# Reading a nanobody interface, variant by variant

The target is a hyperosmotically inducible protein from Hyphomicrobiales, possibly a single domain of it. The site spans helices, loops and a short strand, and mixes charged, polar and hydrophobic side chains.

Target sequence: MVQKDRRFFGKPPEFLSQRSASTELEAEVASALANDGTVDASDVVVTADHGGVTLAGTVASAQEITRCSQIARGIPGVRHVRNIIGVWGSKI

Starting nanobody (VHH) sequence: EVQLVESGGGLVQPGGSLRLSCAASGFTISNYVSSWVRQAPGKGLEWIGRIYNDGVISYNPSLKSLVTISRDNSKNTLYLQMNSLRAEDTATYYCATYDADDSYNYSNEWGQGTTVTVSS

The predicted pose of the binder on its target:
Amino acid sequence: MVQKDRRFFGKPPEFLSQRSASTELEAEVASALANDGTVDASDVVVTADHGGVTLAGTVASAQEITRCSQIARGIPGVRHVRNIIGVWGSKI
Amino acid sequence: EVQLVESGGGLVQPGGSLRLSCAASGFTISNYVSSWVRQAPGKGLEWIGRIYNDGVISYNPSLKSLVTISRDNSKNTLYLQMNSLRAEDTATYYCATYDADDSYNYSNEWGQGTTVTVSS
Repeated sequence: MVQKDRRFFGKPPEFLSQRSASTELEAEVASALANDGTVDASDVVVTADHGGVTLAGTVASAQEITRCSQIARGIPGVRHVRNIIGVWGSKI
Repeated sequence: EVQLVESGGGLVQPGGSLRLSCAASGFTISNYVSSWVRQAPGKGLEWIGRIYNDGVISYNPSLKSLVTISRDNSKNTLYLQMNSLRAEDTATYYCATYDADDSYNYSNEWGQGTTVTVSS
């Protein structure tokens, strides 16, 4: 079957009625990255513009690049994620 | 049909414990990133924890000592165990699943929620 937008049958959850400005969206995504515990996002920069989120900077592994996208996509108000994070080639 | 159904909510006394369930149908829950989220009346969303499709679990640090997430792939079900409940844990609890890939076809599945009331 076609995957449908699952906004909710009859009654949306209260959090879907809340909107985030771009600055608030950046903060929510950054906080989610910092609080996840499975990635070290201390070198990740989040910018948001019109519901688009760009993730830049470096992480320790390719798996962590994917994690950052997965974290950001779970934040209400994020419409798409542009992930330009590199793996630290940062073996220093 | 793709569906998530939360259950197990209800009235509990302070200090009590409760296990919530999130049953998935129409898809294999372990292929997705899944999360528990709650919303207390009049408050914003509070993320509880996330289980990645590879089974790694991440918790909200402020809740980590009070909650445990698990997934039973044979039952296609996600669980949230909550302990030492307090009045401030009164909320509607939601499970959600999220596509694990980077496709442009972005979709989320959310349940309708289950309400937990902790009365003092």

Every structure here is modelled, and every verdict on binding comes from prediction rather than measurement. Numbering is sequential along each chain and follows no antibody scheme. All replacements are in the binder, and each variant is built from and compared with the working design, the best so far.

## 1. What do R50Y and Y106Q do?

Binder R50, in the CDR2 loop, forms a salt bridge with target D36 and rests against target I71. Binder Y106, in CDR3, lies against target R73.

Result: Predicted affinity is far lower, and the starting design stays. The variant has no reliable modelled placement. Losing the charge that pairs with target D36 is a plausible cost, but so is losing the ring at 106.

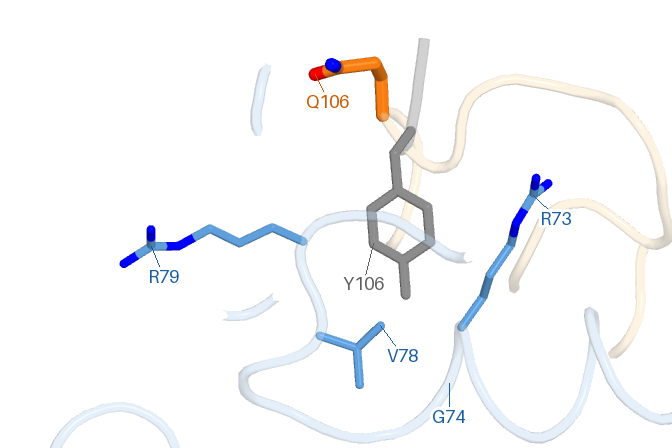
Y106Q is overlaid on the earlier pose near target R73 and V78, with the old side chain gray, the new one orange and target residues blue. The close-ups each come from a single predicted structure, whose polar contacts are dashed; the text goes by what most predictions agree on, which may be fewer bonds.

## 2. How do D101G and S107M fare?

In CDR3, D101 hydrogen bonds through its backbone to target R73, while S107 has no consistent partner.

Result: The pair is predicted to be harmless but offers no advantage, so it is not kept. Both new residues only graze target R73. The binder shifts: its D99 gains a salt bridge with R73, while its framework loses contact with target N35 and P13. These changes may roughly cancel.

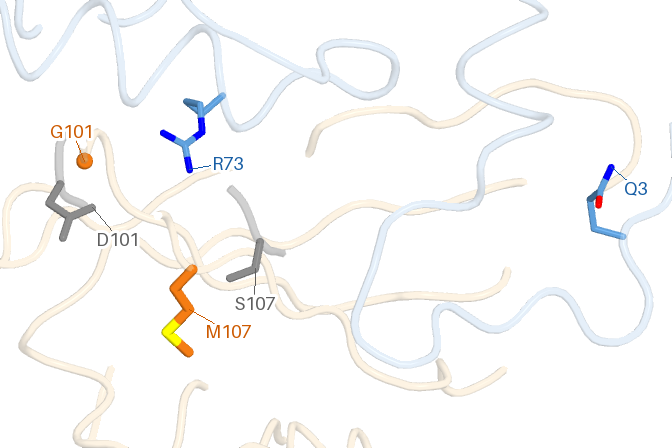
S107M and D101G are shown with target Q3 and R73.

## 3. What follows from D54W and Y106D?

CDR2 residue D54 makes a salt bridge with target R67, and binder Y106 leans on target R73.

Result: The variant underperforms badly in silico and is dropped. Its contacts are uncertain. Tryptophan cannot reproduce the charge pair, and aspartate lacks tyrosine's broad face, so either replacement could be responsible.

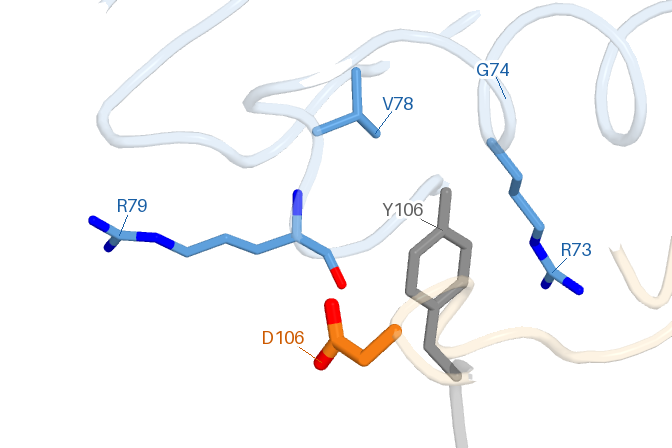
Y106D is overlaid on the earlier pose beside target R73, V78 and R79.

## 4. What happens with V33N and S103Y?

V33, in CDR1, sits against target Q70. S103, in CDR3, just brushes target R73.

Result: These replacements are predicted to be very harmful, and neither is kept. No dependable pose emerges. Asparagine may be too polar for valine's place, or tyrosine too large for serine's.

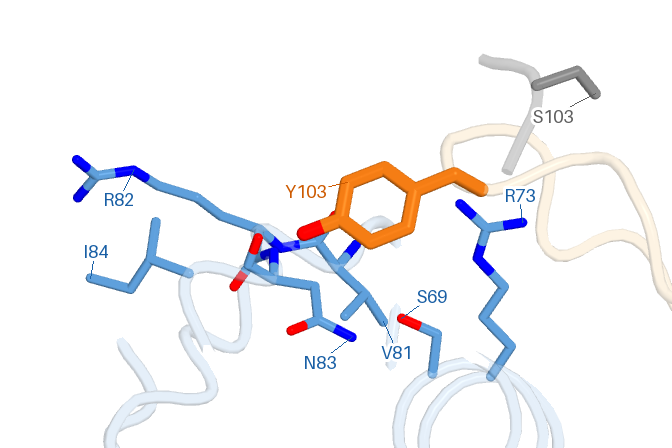
S103Y is overlaid on the earlier pose near target S69, R73 and V81.

## 5. What is the effect of D54Y and D102Y?

Both binder aspartates form salt bridges, D54 with target R67 and CDR3's D102 with target R73, against which it also rests.

Result: Predicted affinity is much lower, so the working design stands. The variant cannot be placed with confidence. Removing negative charges opposite these arginines probably weakens the electrostatic match.

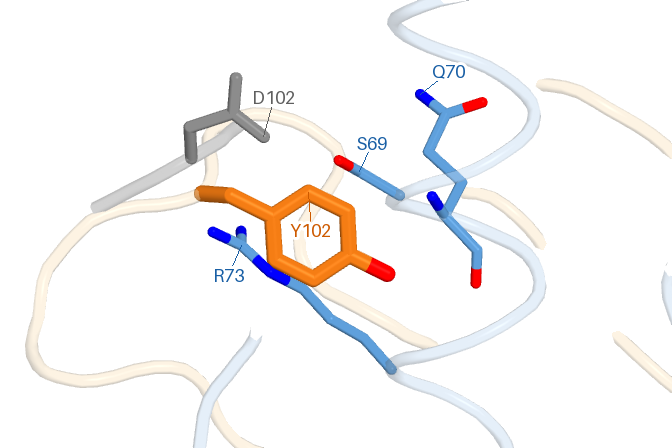
D102Y is overlaid on the earlier pose with target S69, Q70 and R73.

## 6. How do V33Y and D54T compare?

Binder V33 offers a compact surface to target Q70, and binder D54 pairs with target R67.

Result: This variant underperforms by a wide margin in silico and is set aside. Its pose is unresolved. Threonine is close to aspartate in size but uncharged, and tyrosine may crowd the target helix.

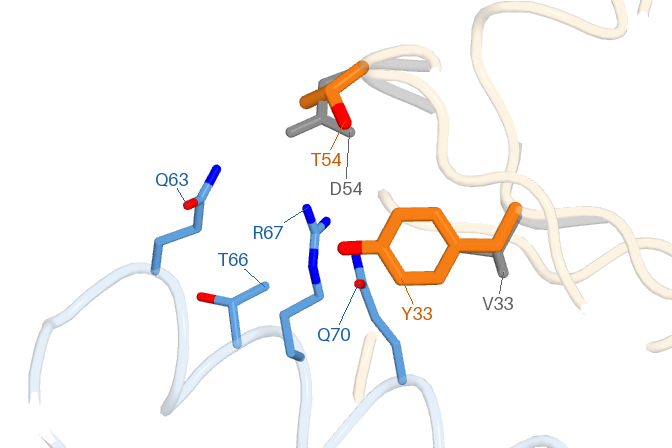
D54T and V33Y are overlaid on the earlier pose near target R67 and Q70.

## 7. What comes of N53F and Y98I?

N53, in CDR2, makes only glancing contact with target Q70. Y98, in CDR3, lies across target Q70, R73 and G74.

Result: The pair is predicted to be harmful and is left behind. There is no trustworthy pose to inspect, though a shorter, branched isoleucine may cover the helix less well than a flat ring.

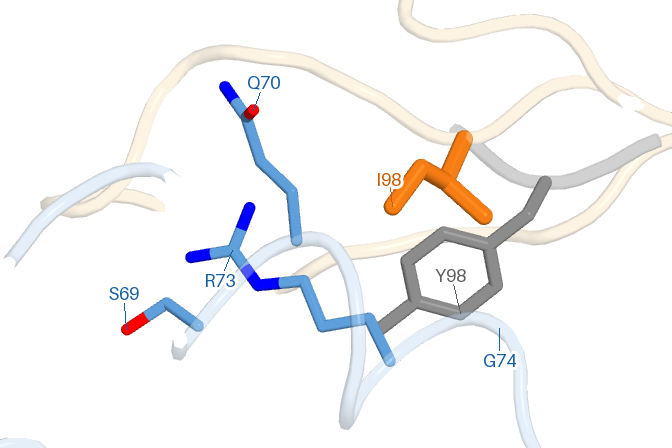
Y98I is shown with target Q70, R73 and G74.

## 8. What do D54Y and S103Y do together?

Binder D54 is the charge partner of target R67, while binder S103 skims target R73.

Result: Predicted affinity is far lower, and the working design is unchanged. Contacts cannot be assigned reliably. Every replacement of D54 so far accompanies a large drop, which suggests its salt bridge matters, although none is tested alone.

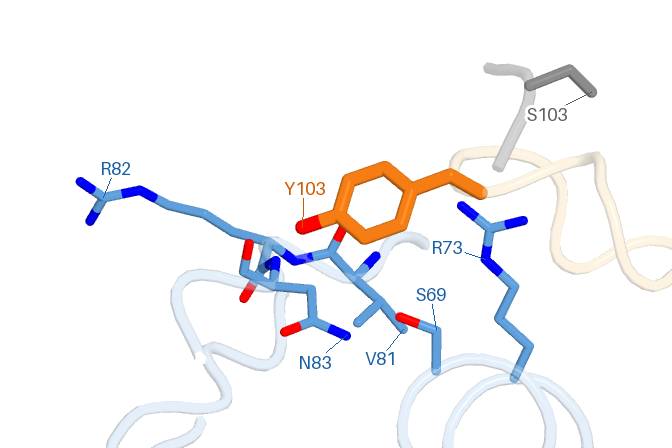
S103Y is overlaid on the earlier pose beside target R73, V81 and N83.

## 9. What happens with D102H and Y106F?

Both CDR3 residues rest against target R73, and D102 also forms a salt bridge with it.

Result: The variant outperforms the start in silico and becomes the working design. H102 hydrogen bonds to target T66, and F106 lies against target R73, V78, R79 and H80. Elsewhere, binder N53 gains a hydrogen bond to target Q70, while target R73 gains a salt bridge from binder D101 and a hydrogen bond to the backbone of binder S103. Removing the ring's hydroxyl may let the loop settle differently, but the histidine could also contribute.

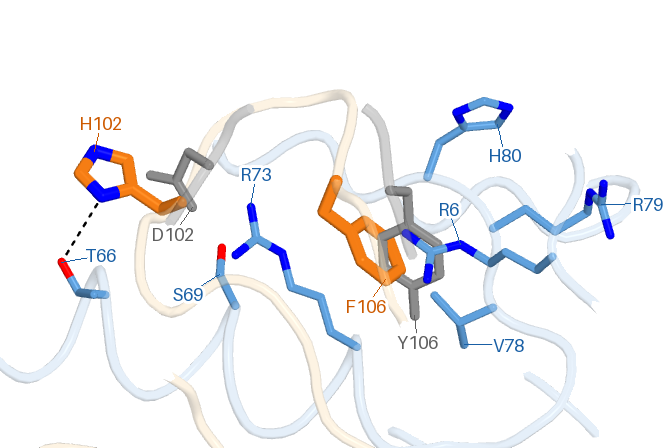
Y106F and D102H are shown with target T66, R73, V78, R79 and H80.

## 10. How do H102D and N108S fare?

Binder H102, which hydrogen bonds to target T66, returns to aspartate. N108, further along CDR3, scarcely reaches target R6.

Result: Predicted affinity is higher, and both replacements are carried forward. D102 keeps the hydrogen bond and also nestles against T66, while S108 only brushes target R7. Aspartate may fit this spot more closely, which hints that F106 drives the previous gain, though S108's share is unknown.

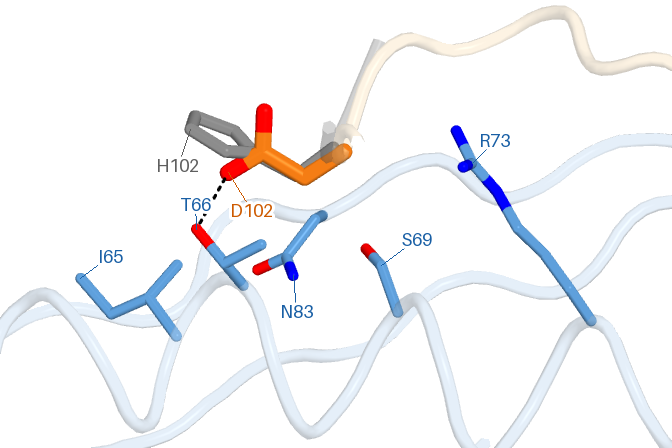
H102D is shown with target T66, S69 and R73.

## 11. What follows from V33I and Y52F?

Binder V33 touches target Q70. Y52, in CDR2, hydrogen bonds to target D36 and lies against D36, R67 and Q70.

Result: Conservative as they are, the replacements are predicted to be harmful and are not kept. I33 still meets Q70, and F52 contacts target R67, Q70 and I71, but it has no hydroxyl for D36. Binder S58 also loses its bond to the D36 backbone, among other shifts. A weakened polar network around D36 is a likely cause.

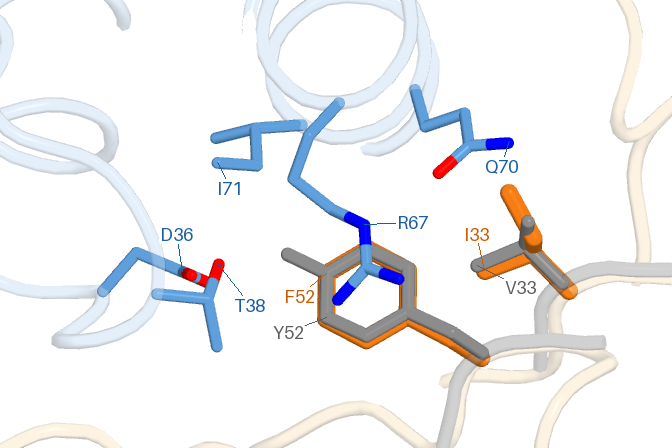
Y52F and V33I are shown with target D36, R67, Q70 and I71.

## 12. What is the effect of V56Q and S58R?

In CDR2, V56 lightly touches target T38 and R67. S58 sits against target D36, hydrogen bonding to its side chain and backbone.

Result: The variant underperforms severely in silico and is discarded. Its placement is uncertain. Arginine looks like a natural partner for aspartate, but it may be too long for a spot that serine fills at close range.

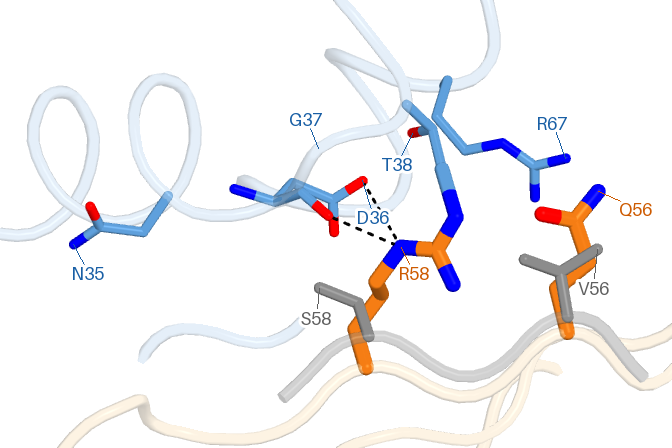
S58R and V56Q are shown with target D36, T38 and R67.

## 13. What do S107Q and E109W do?

Binder S107 rests against target K4 and hydrogen bonds to its backbone. E109, at the end of CDR3, grazes target F8 and F9.

Result: Predicted affinity is lower, so neither replacement stays. Q107 only skims target R7, and W109 finds no steady partner. Binder Y104 gains contact with target V81, but binder F106 loses target V78. The added bulk may disturb the loop for little return.

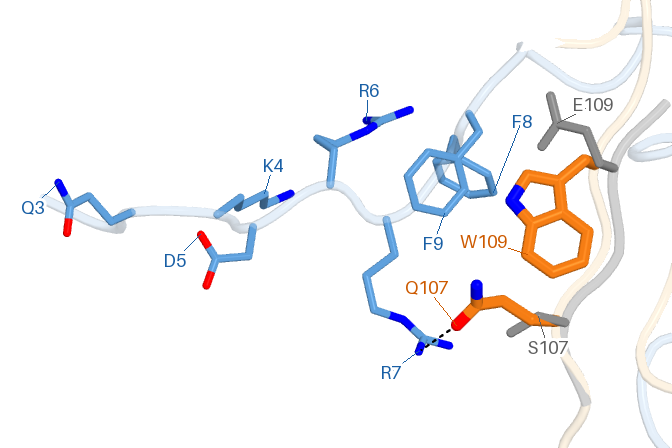
S107Q and E109W are shown with target K4, R7, F8 and F9.

## 14. What comes of D102T and N105Y?

Binder D102 touches and hydrogen bonds to target T66. N105, also in CDR3, hydrogen bonds to target H80.

Result: The pair is predicted to be very harmful and is rejected. T102 makes only faint contact with target R73 and V81, and Y105 has no lasting contact. Losing polar links to both the helix and the strand could explain the drop.

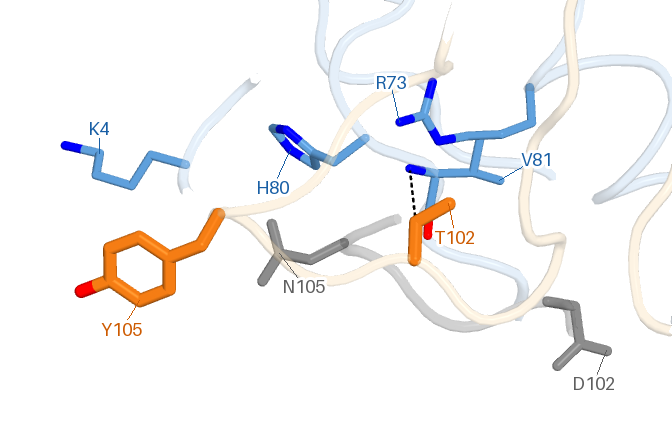
D102T and N105Y are shown near target R73, H80 and V81, with the old binder overlaid on the new pose.

## 15. How do D99S and E109D compare?

CDR3 residue D99 hydrogen bonds through its backbone to target R73. Binder E109 barely reaches target F8 and F9.

Result: This variant underperforms in silico, and the working design holds. S99 keeps the backbone bond, and D109 gains a salt bridge with target R6. However, binder D102 loses target T66, and binder S107 loses its bond to target K4. The new charge pair apparently does not make up for these losses.

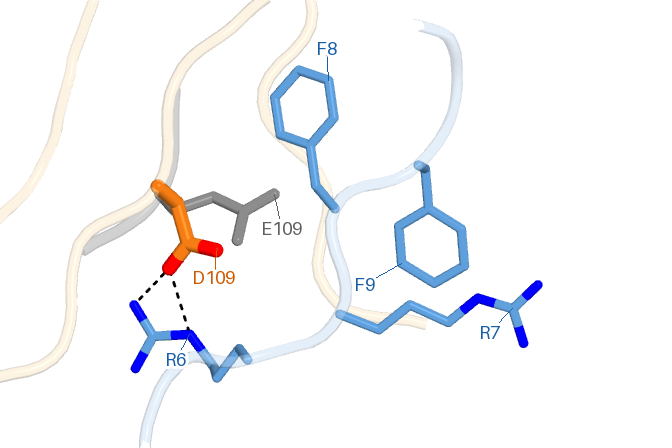
E109D is shown with target R6, F8 and F9.

## 16. What happens with D102Q and F106Y?

Binder D102 sits against target T66 and hydrogen bonds to it. Binder F106 contacts target R73, V78, R79 and H80.

Result: Predicted affinity is lower, and the pair is dropped. Q102 keeps the hydrogen bond but not the close fit. Y106 trades packing against V78 for a bond to its backbone, and framework W110 loses target F15. Snug packing may be worth more here than an added hydrogen bond.

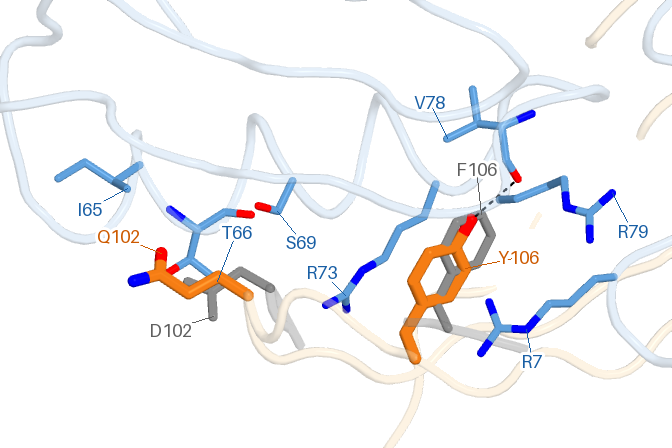
F106Y and D102Q are shown with target T66, R73, V78 and R79.

## 17. What follows from S107T and S108R?

Binder S107 touches target K4 and bonds to its backbone, while binder S108 only brushes target R7.

Result: The pair is predicted to be helpful and joins the working design. T107 has no steady contact, but R108 lies against target P76 and hydrogen bonds to the backbone of target R73, I75, P76 and V78. Arginine's tip suits the carbonyl oxygens left exposed where a helix ends. That probably explains the gain, although R108 is not tested alone.

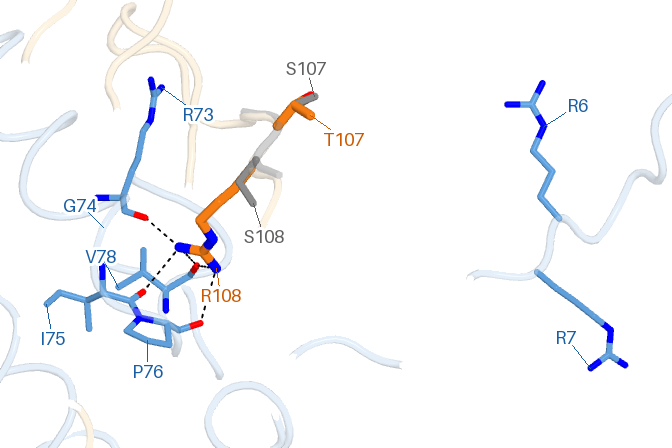
S108R and S107T are shown with target R73, I75, P76 and V78.

## 18. How do Y52L and D101S fare?

Binder Y52 hydrogen bonds to target D36 and rests against D36, R67 and Q70. Binder D101 holds target R73 by a salt bridge and a backbone hydrogen bond.

Result: The variant underperforms sharply in silico and is not adopted. No convincing pose is found. Leucine lacks both ring and hydroxyl, and serine lacks the charge, so both loops may lose their grip.

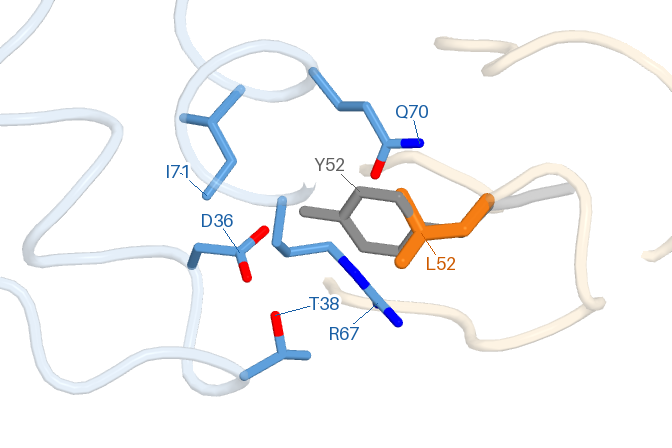
Y52L is overlaid on the earlier pose near target D36, R67 and Q70.

## 19. What do V56L and S58N do?

Binder V56 grazes target T38 and R67. Binder S58 bonds to the side chain and backbone of target D36.

Result: Predicted affinity is much lower, and neither replacement is kept. L56 now rests against T38, but N58 retains only the backbone bond to D36. Binder Y52 also stops packing against D36, and CDR3 rearranges, gaining some contacts while losing the salt bridge from its D101 to target R73. Larger side chains in CDR2 may displace the wider interface.

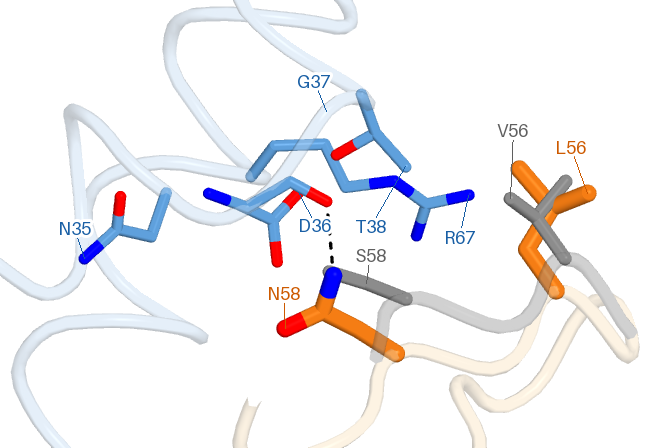
S58N and V56L are shown with target D36, T38 and R67.

## The final design

The best design overall is variant 17, which far outperforms the start in silico and has a confidently predicted interface. It differs from the start by Y106F, S107T and N108R, with position 102 back at aspartate.

Final sequence: EVQLVESGGGLVQPGGSLRLSCAASGFTISNYVSSWVRQAPGKGLEWIGRIYNDGVISYNPSLKSLVTISRDNSKNTLYLQMNSLRAEDTATYYCATYDADDSYNFTREWGQGTTVTVSS

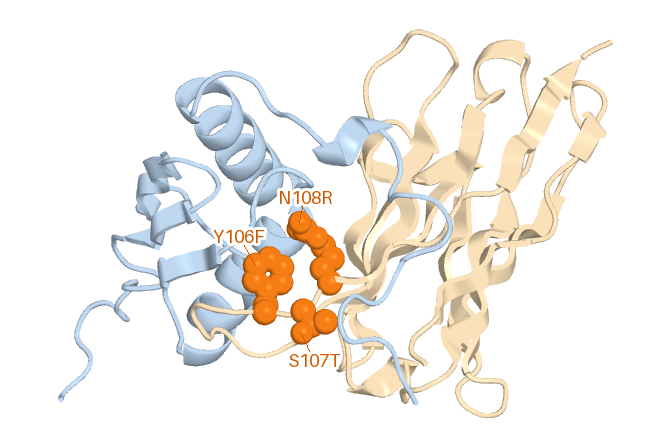
The whole final complex shows the target in pale blue and the binder in pale orange, with side chains that differ from the start as orange spheres.

## What this target wants from a binder

Because the replacements come in pairs, preferences at single positions remain inferences. In CDR2, the predictions favor a close polar fit around target D36: a positive charge at binder position 50, a hydroxyl-bearing ring at 52 and a small serine at 58. An aspartate at 54 complements target R67.

In CDR3, they favor aspartates at 101 and 102 for target R73 and T66, and asparagine at 105 for target H80. Phenylalanine at 106 suits the surface between target R73 and H80, and arginine at 108 suits the exposed backbone around target P76. Binder V33 and Y98 cover the helix, and Y104 pairs backbone to backbone with target V81. Framework Q39, L45, Y94 and W110, never varied here, gather around target F15.

The predictions disfavor stripping those charges, thinning the hydrogen bonds to target D36, and adding bulk at binder positions 33, 56, 58 or 103. They favor a new contact mainly when the central ones survive alongside it.